Scientist: The target is a predicted nucleotidyltransferase from Actinomycetaceae.

Target sequence: MPASLSCVLVGIAAEKIPSLEQLQAAEEDIRDAIKNHKGTGQFWVFGSVARGEATSSSDYDLLVEFLPGASYFNLTALEIQLSEMLGHRVDVMSSKSEGYAADHARSQAVSVDHDRSF

Starting minibinder sequence: SRRLFLEVRNYLREQLEKLKRYREAGESLEAVEKLKREMAVELNKYWGKQGRLSKEQLREVRKIIAEIRALYLKIVKEKTQ

A model of the two together, with the target as the first chain:
């Protein structure tokens, strides 16, 4: 859809690079979105934003705590809503998932509340 | 793991094609809702194993899920207008 390209250009003009500052500014809106998709509201940031290495093409990578009964449909709907909100692609991982990638994400994860580790 | 990824991806591709066939055949909203519920139950078996997949594998899986969700919403809209 042409609107998705326009949204990216608008996001670049206003919020060109994914940043912890953007997440902090949108914190309550992000928590509300999480709660609307069977999450607790709790999230953490990992990946390039957490490492201070983000570029204009970087994703937001978020660990999200979900309530029991959540499904992949909740997760993907949340990703769509947050991507529209922030103007960058958002990848969500359940904070309690198992495996190497999840262990790695948790090891680098930070909260928007001044570097709370996972 | 590659085995887990292929299993989930193949299952989801099959469900997407099935949902397309349901739409083409004019299946009832009840049948579409049943398919969605069955999918959610089956996918729940993999929920806690997301970390076993690479970022690229997860992105591919999520893309298919998003396509299924988009088609489901389109069908619902067509049947309730």
């Amino acid at each position: 859809m042409p609107a998705s390209l326009s949204c990216v250009l608008v996001g670049i003009a206003a919020e060109k690079i994914p940043s912890l500052e953007q997440l902090q500014a949108a914190e309550e809106d992000i928590r509300d979105a999480i709660k609307n998709h069977k999450g607790t509201g709790q999230f953490w940031v990992f990946g390039s934003v957490a490492r201070g290495e983000a570029t204009s093409s970087s994703d937001y990578d978020l660990l999200v705590e979900f309530l029991p009964g959540a499904s992949y449909f909740n997760l993907t709907a949340l990703e769509i809503q947050l991507s529209e909100m922030l103007g960058h692609r958002v990848d969500v991982m359940s904070s309690k998932s198992e495996g190497y990638a999840a262990d790695h994400a948790r090891s680098q994860a930070v909260s928007v509340d001044h570097d709370r580790s996972f | 793991s590659r085995r887990l990824f292929l299993e989930v991806r193949n299952y989801l591709r099959e469900q997407l094609e099935k949902l397309k066939r349901y739409r083409e055949a004019g299946e009832s909203l009840e049948a579409v809702e049943k398919l969605k519920r069955e999918m959610a139950v089956e996918l729940n078996k993999y929920w806690g194993k997301q970390g076993r997949l690479s970022k690229e594998q997860l992105r591919e899986v999520r893309k298919i899920i998003a396509e299924i969700r988009a088609l489901y919403l389109k069908i619902v809209k067509e049947k309730t207008q």

Colleague: All structures and effects of sequence changes here are computed predictions, not measurements.

Scientist: Explain what p.Arg59Trp does to the binding of the binder.

Colleague: It is predicted to impair binding. Arg59, on the binder's helix 3, forms salt bridges with target Asp59 and Asp91 and rests against target Arg89 despite their like charges. Tryptophan cannot make those bridges, which may explain the loss, but the variant cannot be placed reliably enough to read its contacts. The starting design remains the incumbent.

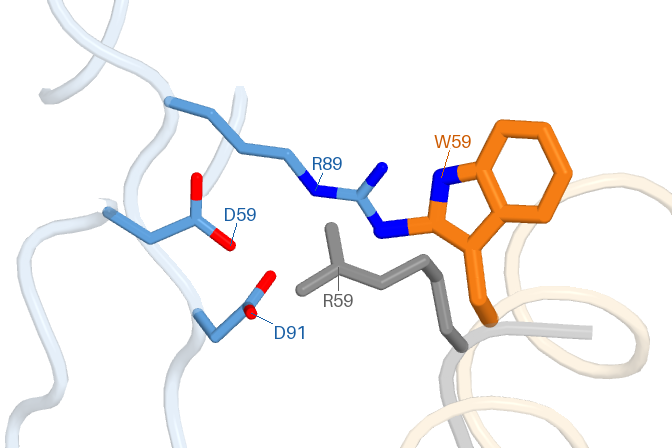
The p.Arg59Trp swap, with the old side chain gray, the new one orange, and target Asp59, Arg89 and Asp91 blue. Only one of the repeated predictions is pictured each time, with dashes for its possible hydrogen bonds; the text counts only contacts that most of the models share.

Scientist: After p.Arg69Asp, how well does this binder bind?

Colleague: Better than before, by prediction, so this variant becomes the incumbent. On binder helix 3, Arg69 lies against target Ala77, whereas aspartate meets target Phe73. Binder Arg62 also loses contact with target Leu75. The shorter side chain may fit more easily, though the contacts offer no clear explanation.

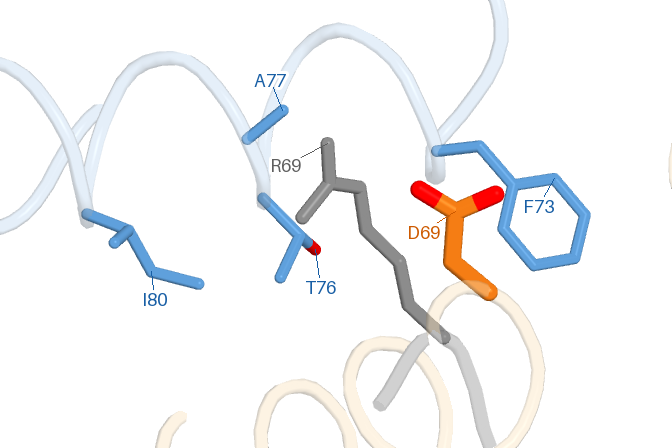
The p.Arg69Asp swap beside target Phe73, Thr76, Ala77 and Ile80.

Scientist: Is binding impaired by p.Arg52Tyr?

Colleague: Not at all; predicted binding is greatly enhanced, and the swap is carried forward. Arg52, in the binder loop between helices 2 and 3, forms a salt bridge with target Glu98. Tyrosine gives that up but lies against both Glu98 and Gly99 of the target. Glycine leaves the backbone exposed, so a flat ring may suit this surface better than a flexible, charged chain.

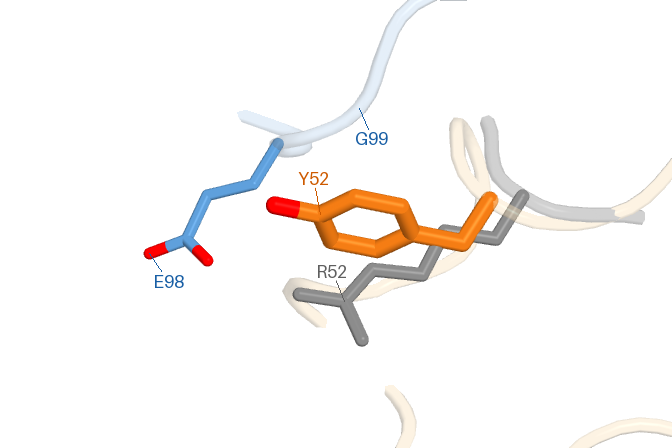
The p.Arg52Tyr swap beside target Glu98 and Gly99.

Scientist: Explain what p.Tyr52Gln does to binding.

Colleague: It sharply impairs predicted binding, so tyrosine stays. Glutamine only grazes target Glu98 and Gly99, and binder Ile65 loses contact with target Thr76. This suggests that tyrosine's advantage comes from covering the target loop, beyond simply removing a positive charge.

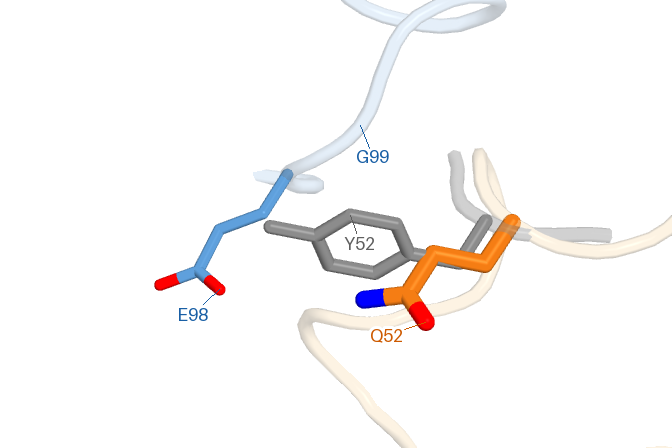
The p.Tyr52Gln swap beside target Glu98 and Gly99.

Scientist: After p.Lys36Leu, how well does the binder bind?

Colleague: Far less well than the incumbent, the prediction says. Lys36 on binder helix 2 leans on target Phe73, and so does leucine, so the contacts leave the drop unexplained. A more hydrophobic residue is not automatically a better partner for an aromatic ring.

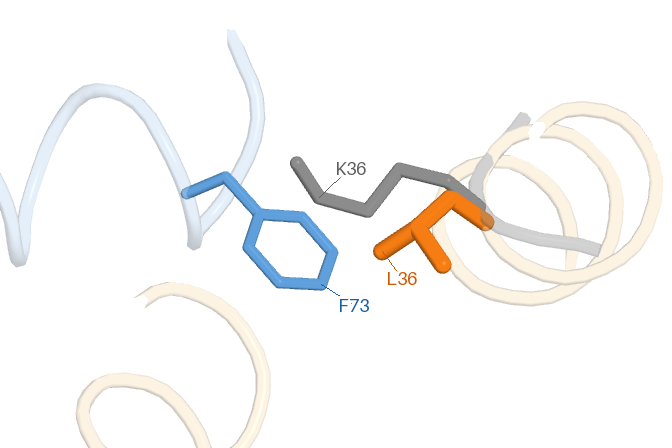
The p.Lys36Leu swap beside target Phe73.

Scientist: Is binding impaired by p.Asn44Met?

Colleague: No, it's predicted to be roughly preserved, and the incumbent stands. Asn44 on binder helix 2 only brushes target Ala70, and methionine just skims target Ala70 and Ser71. Neither seems to engage enough surface to matter.

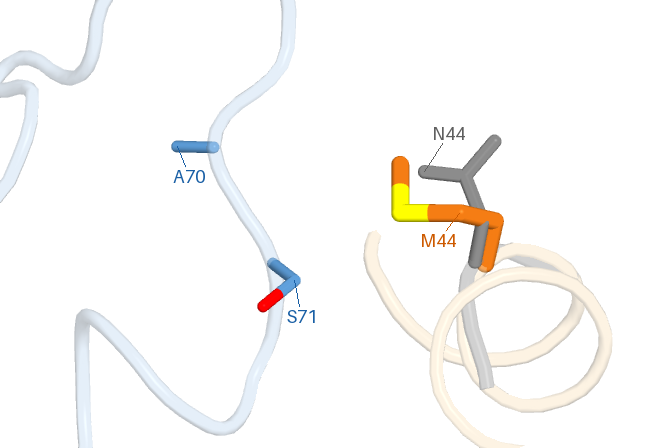
The p.Asn44Met swap beside target Ala70 and Ser71.

Scientist: Explain what p.Arg59Tyr does to binding.

Colleague: It is expected to impair binding, so arginine stays. Tyrosine keeps the contact with target Arg89 but loses the salt bridges to target Asp59 and Asp91. Relief from the neighbouring like charge apparently does not repay that loss.

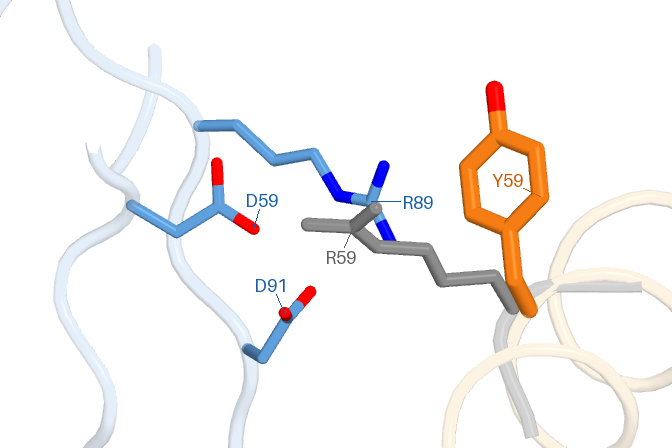
The p.Arg59Tyr swap beside target Asp59, Arg89 and Asp91.

Scientist: After p.Tyr52His, how well does the binder bind?

Colleague: Much less well than before, by prediction. Histidine still sits against target Gly99 but no longer covers target Glu98. Its smaller, more polar ring seems a poor substitute for tyrosine, which spans both and stays in the incumbent.

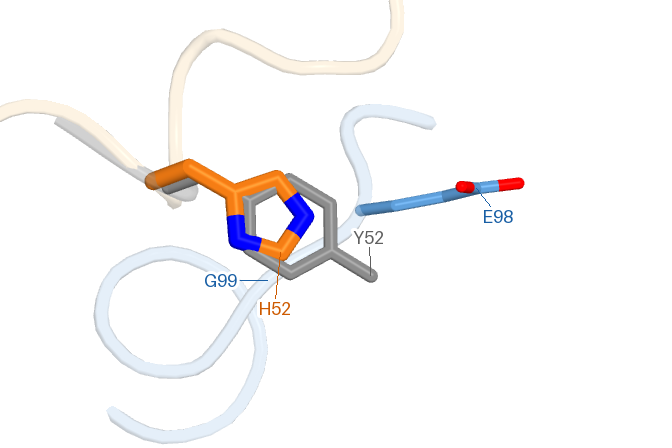
The p.Tyr52His swap beside target Glu98 and Gly99.

Scientist: Is binding impaired by p.Arg59Leu?

Colleague: Yes, predicted binding is severely impaired. Leucine touches target Arg89 but offers no charge to target Asp59 and Asp91. Tryptophan, tyrosine and leucine all fall short here, which points to the salt bridges as arginine's main contribution.

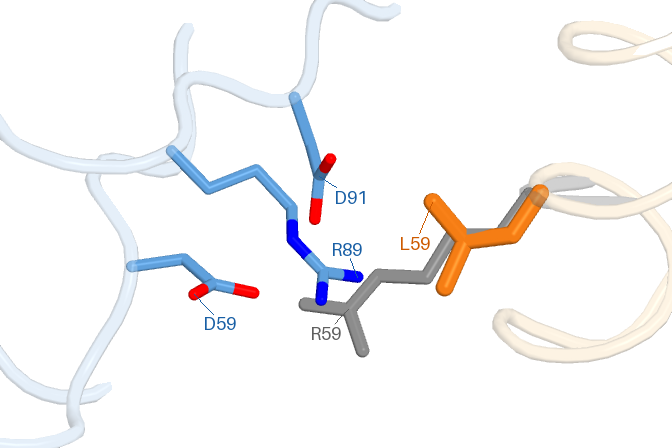
The p.Arg59Leu swap beside target Asp59, Arg89 and Asp91.

Scientist: Explain what p.Met39Trp does to binding.

Colleague: It weakens modelled binding and is not kept. Both side chains reach target Phe73 from binder helix 2, but with tryptophan, binder Lys36 and Ala40 lose their contacts with that ring. The bulky indole probably crowds out its neighbours.

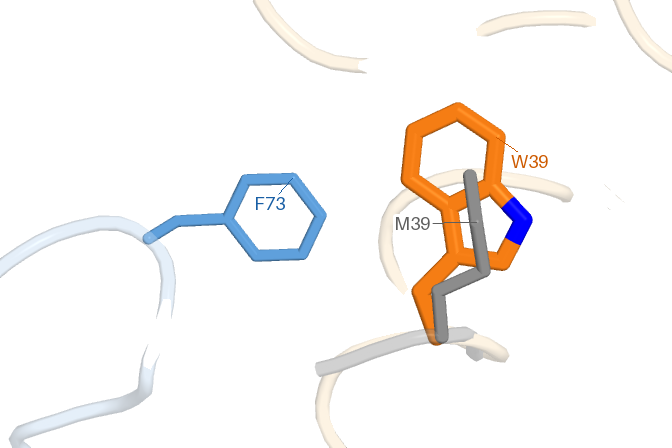
The p.Met39Trp swap beside target Phe73.

Scientist: After p.Lys55Tyr, how well does the binder bind?

Colleague: It is expected to bind far less well than the incumbent. Lys55 on binder helix 3 forms salt bridges with target Asp59, Asp61 and Asp91, while tyrosine finds no lasting partner. That acidic cluster appears to need a positive charge facing it.

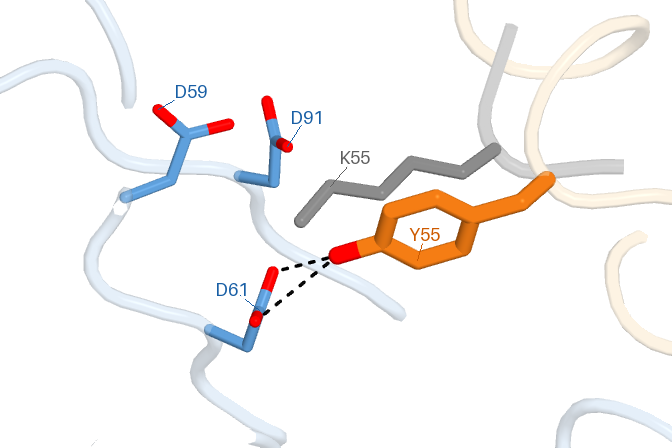
The p.Lys55Tyr swap beside target Asp59, Asp61 and Asp91.

Scientist: Is binding impaired by p.Ile65Met?

Colleague: Yes, heavily in the prediction, so isoleucine stays. From binder helix 3, either residue contacts Tyr72, Phe73 and Thr76 on the target helix, but the variant loses the contact between binder Ala40 and target Phe73. Stiffer, branched isoleucine may hold this patch in shape, though so small a contact change hardly explains so large a drop.

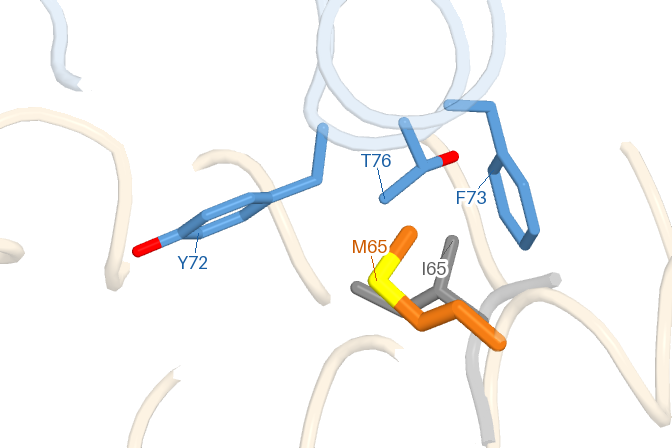
The p.Ile65Met swap beside target Tyr72, Phe73 and Thr76.

Scientist: Explain what p.Met39Ile does to binding.

Colleague: It leaves predicted binding about unchanged, and the incumbent keeps methionine. Isoleucine likewise rests on target Phe73, without the neighbouring losses seen with tryptophan. A medium-sized hydrophobic side chain seems sufficient here.

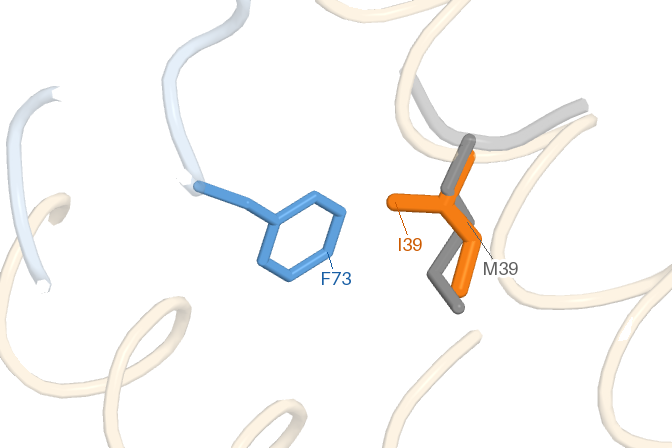
The p.Met39Ile swap beside target Phe73.

Scientist: After p.Tyr46Phe, how well does the binder bind?

Colleague: Less well than before, as modelled, so the swap is dropped. It removes a hydroxyl from binder helix 2, but either ring makes only glancing contact with target Tyr72. The contacts do not show why the hydroxyl matters.

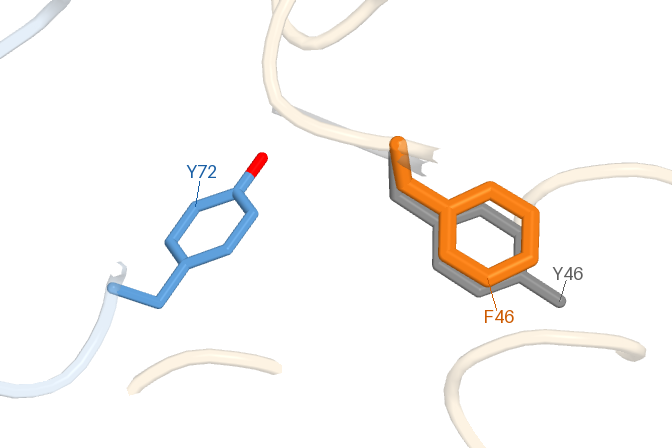
The p.Tyr46Phe swap beside target Tyr72.

Scientist: Is binding impaired by p.Leu58Trp?

Colleague: No, computed binding is about the same, and the incumbent stands. Leu58 on binder helix 3 scarcely reaches target Met93, whereas tryptophan settles against target Tyr72. Binder Gln50 gains contact with target Met93 and a hydrogen bond to the backbone of target Val92, but binder Leu43 parts from target Tyr72. The gains and the loss may cancel.

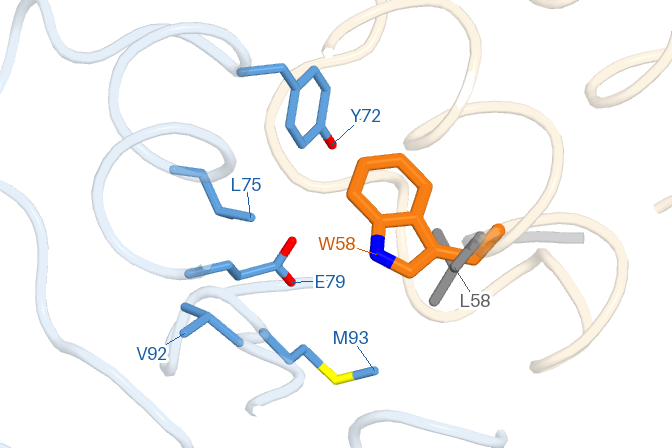
The p.Leu58Trp swap beside target Tyr72, Val92 and Met93.

Scientist: Explain what p.Arg62His does to binding.

Colleague: It greatly enhances predicted binding, and this variant becomes the incumbent. Arg62 on binder helix 3 touches target Leu75, forms a salt bridge with target Glu79 and hydrogen-bonds to the backbone of target Val92. Histidine instead nestles against target Tyr72, Thr76 and Glu79, hydrogen-bonding to the tyrosine and the glutamate. Binder Gln50 gains a hydrogen bond to target Tyr72 and contact with target Met93, while binder Trp47 loses target Ala70. The compact ring plausibly allows a closer polar network around target Tyr72.

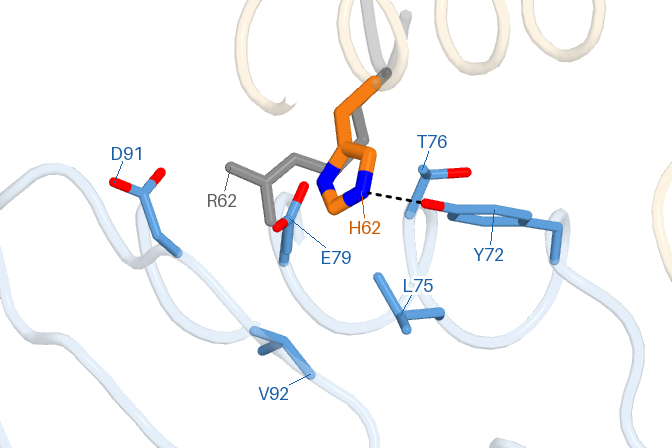
The p.Arg62His swap beside target Tyr72, Leu75, Thr76, Glu79 and Val92.

Scientist: After p.His62Met, how well does the binder bind?

Colleague: Less well than before, by prediction, so histidine stays. Methionine fits against target Tyr72, Leu75 and Thr76, but histidine's hydrogen bonds disappear, as does the one from binder Gln50 to target Tyr72. In exchange, binder Gln50 bonds to the backbone of target Val92, the backbone of binder Tyr46 bonds to target Tyr72, and binder Trp47 regains target Ala70. These apparently cannot replace the network around histidine.

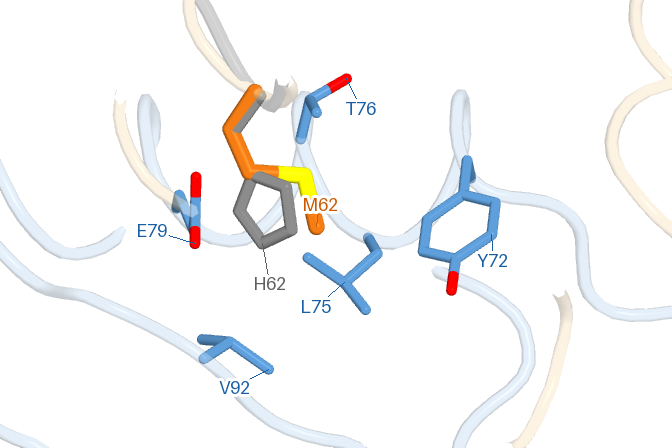
The p.His62Met swap beside target Tyr72, Leu75, Thr76 and Glu79.

Scientist: Is binding impaired by p.Gly51Phe?

Colleague: Yes, modelled binding is badly impaired, and glycine stays. The backbone of Gly51, in the binder loop, hydrogen-bonds to target Ser97 and to the backbones of target Glu98, Tyr100 and Ala101. Phenylalanine trades those bonds for packing against target Met93, Ser97, Ala101 and Ala102. Binder Gly48 and Gln50 also lose their backbone bonds to target Ser97, and the glutamine loses its bond to target Tyr72. Having no side chain probably lets glycine bring the two backbones together.

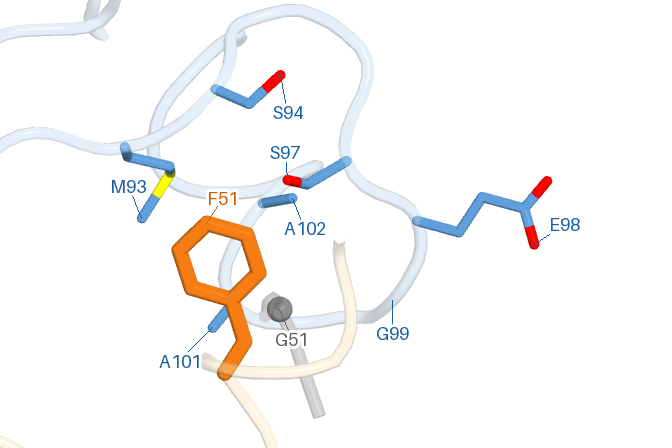
The p.Gly51Phe swap beside target Met93, Ser97, Glu98, Ala101 and Ala102.

Scientist: Which variant comes out best overall?

Colleague: The one carrying p.Arg52Tyr, p.Arg62His and p.Arg69Asp. It is predicted to bind far better than the start, and its interface is modelled with confidence.

Final sequence: SRRLFLEVRNYLREQLEKLKRYREAGESLEAVEKLKREMAVELNKYWGKQGYLSKEQLREVHKIIAEIDALYLKIVKEKTQ

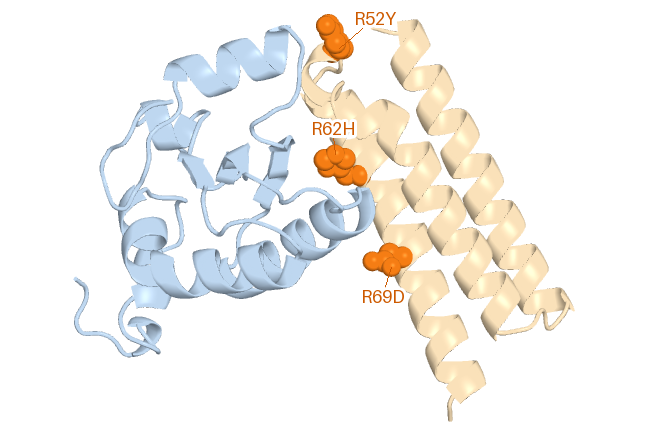
The final complex, with the target pale blue, the binder pale orange, and side chains that differ from the start as orange spheres.

Scientist: What does this target want from a binder?

Colleague: Around target Tyr72 and Phe73, the predictions favor snug, largely hydrophobic packing. Binder Lys36, Met39, Ala40, Leu43, Trp47, Ile65, Ile68 and Asp69 line this patch, though positions 40, 43, 47 and 68 are judged on contacts alone. Position 39 accepts methionine or isoleucine, 65 prefers isoleucine to methionine, and 69 prefers aspartate to arginine. At binder position 62, the favored residue is a compact hydrogen-bonding one, histidine, linking target Tyr72 and Glu79 with support from binder Gln50.

Along target Ser97 to Ala101, the predictions favor a close backbone approach through binder Gly48 and Gly51, with a broad tyrosine ring at 52. Opposite target Asp59, Asp61 and Asp91, they favor the positive charges of binder Lys55 and Arg59.

In the binder, they argue against uncharged replacements at 55 and 59, bulky rings at 39 and 51, and smaller polar residues at 52. They also favor keeping Lys36 over leucine and Tyr46 over phenylalanine, for reasons the contacts do not reveal.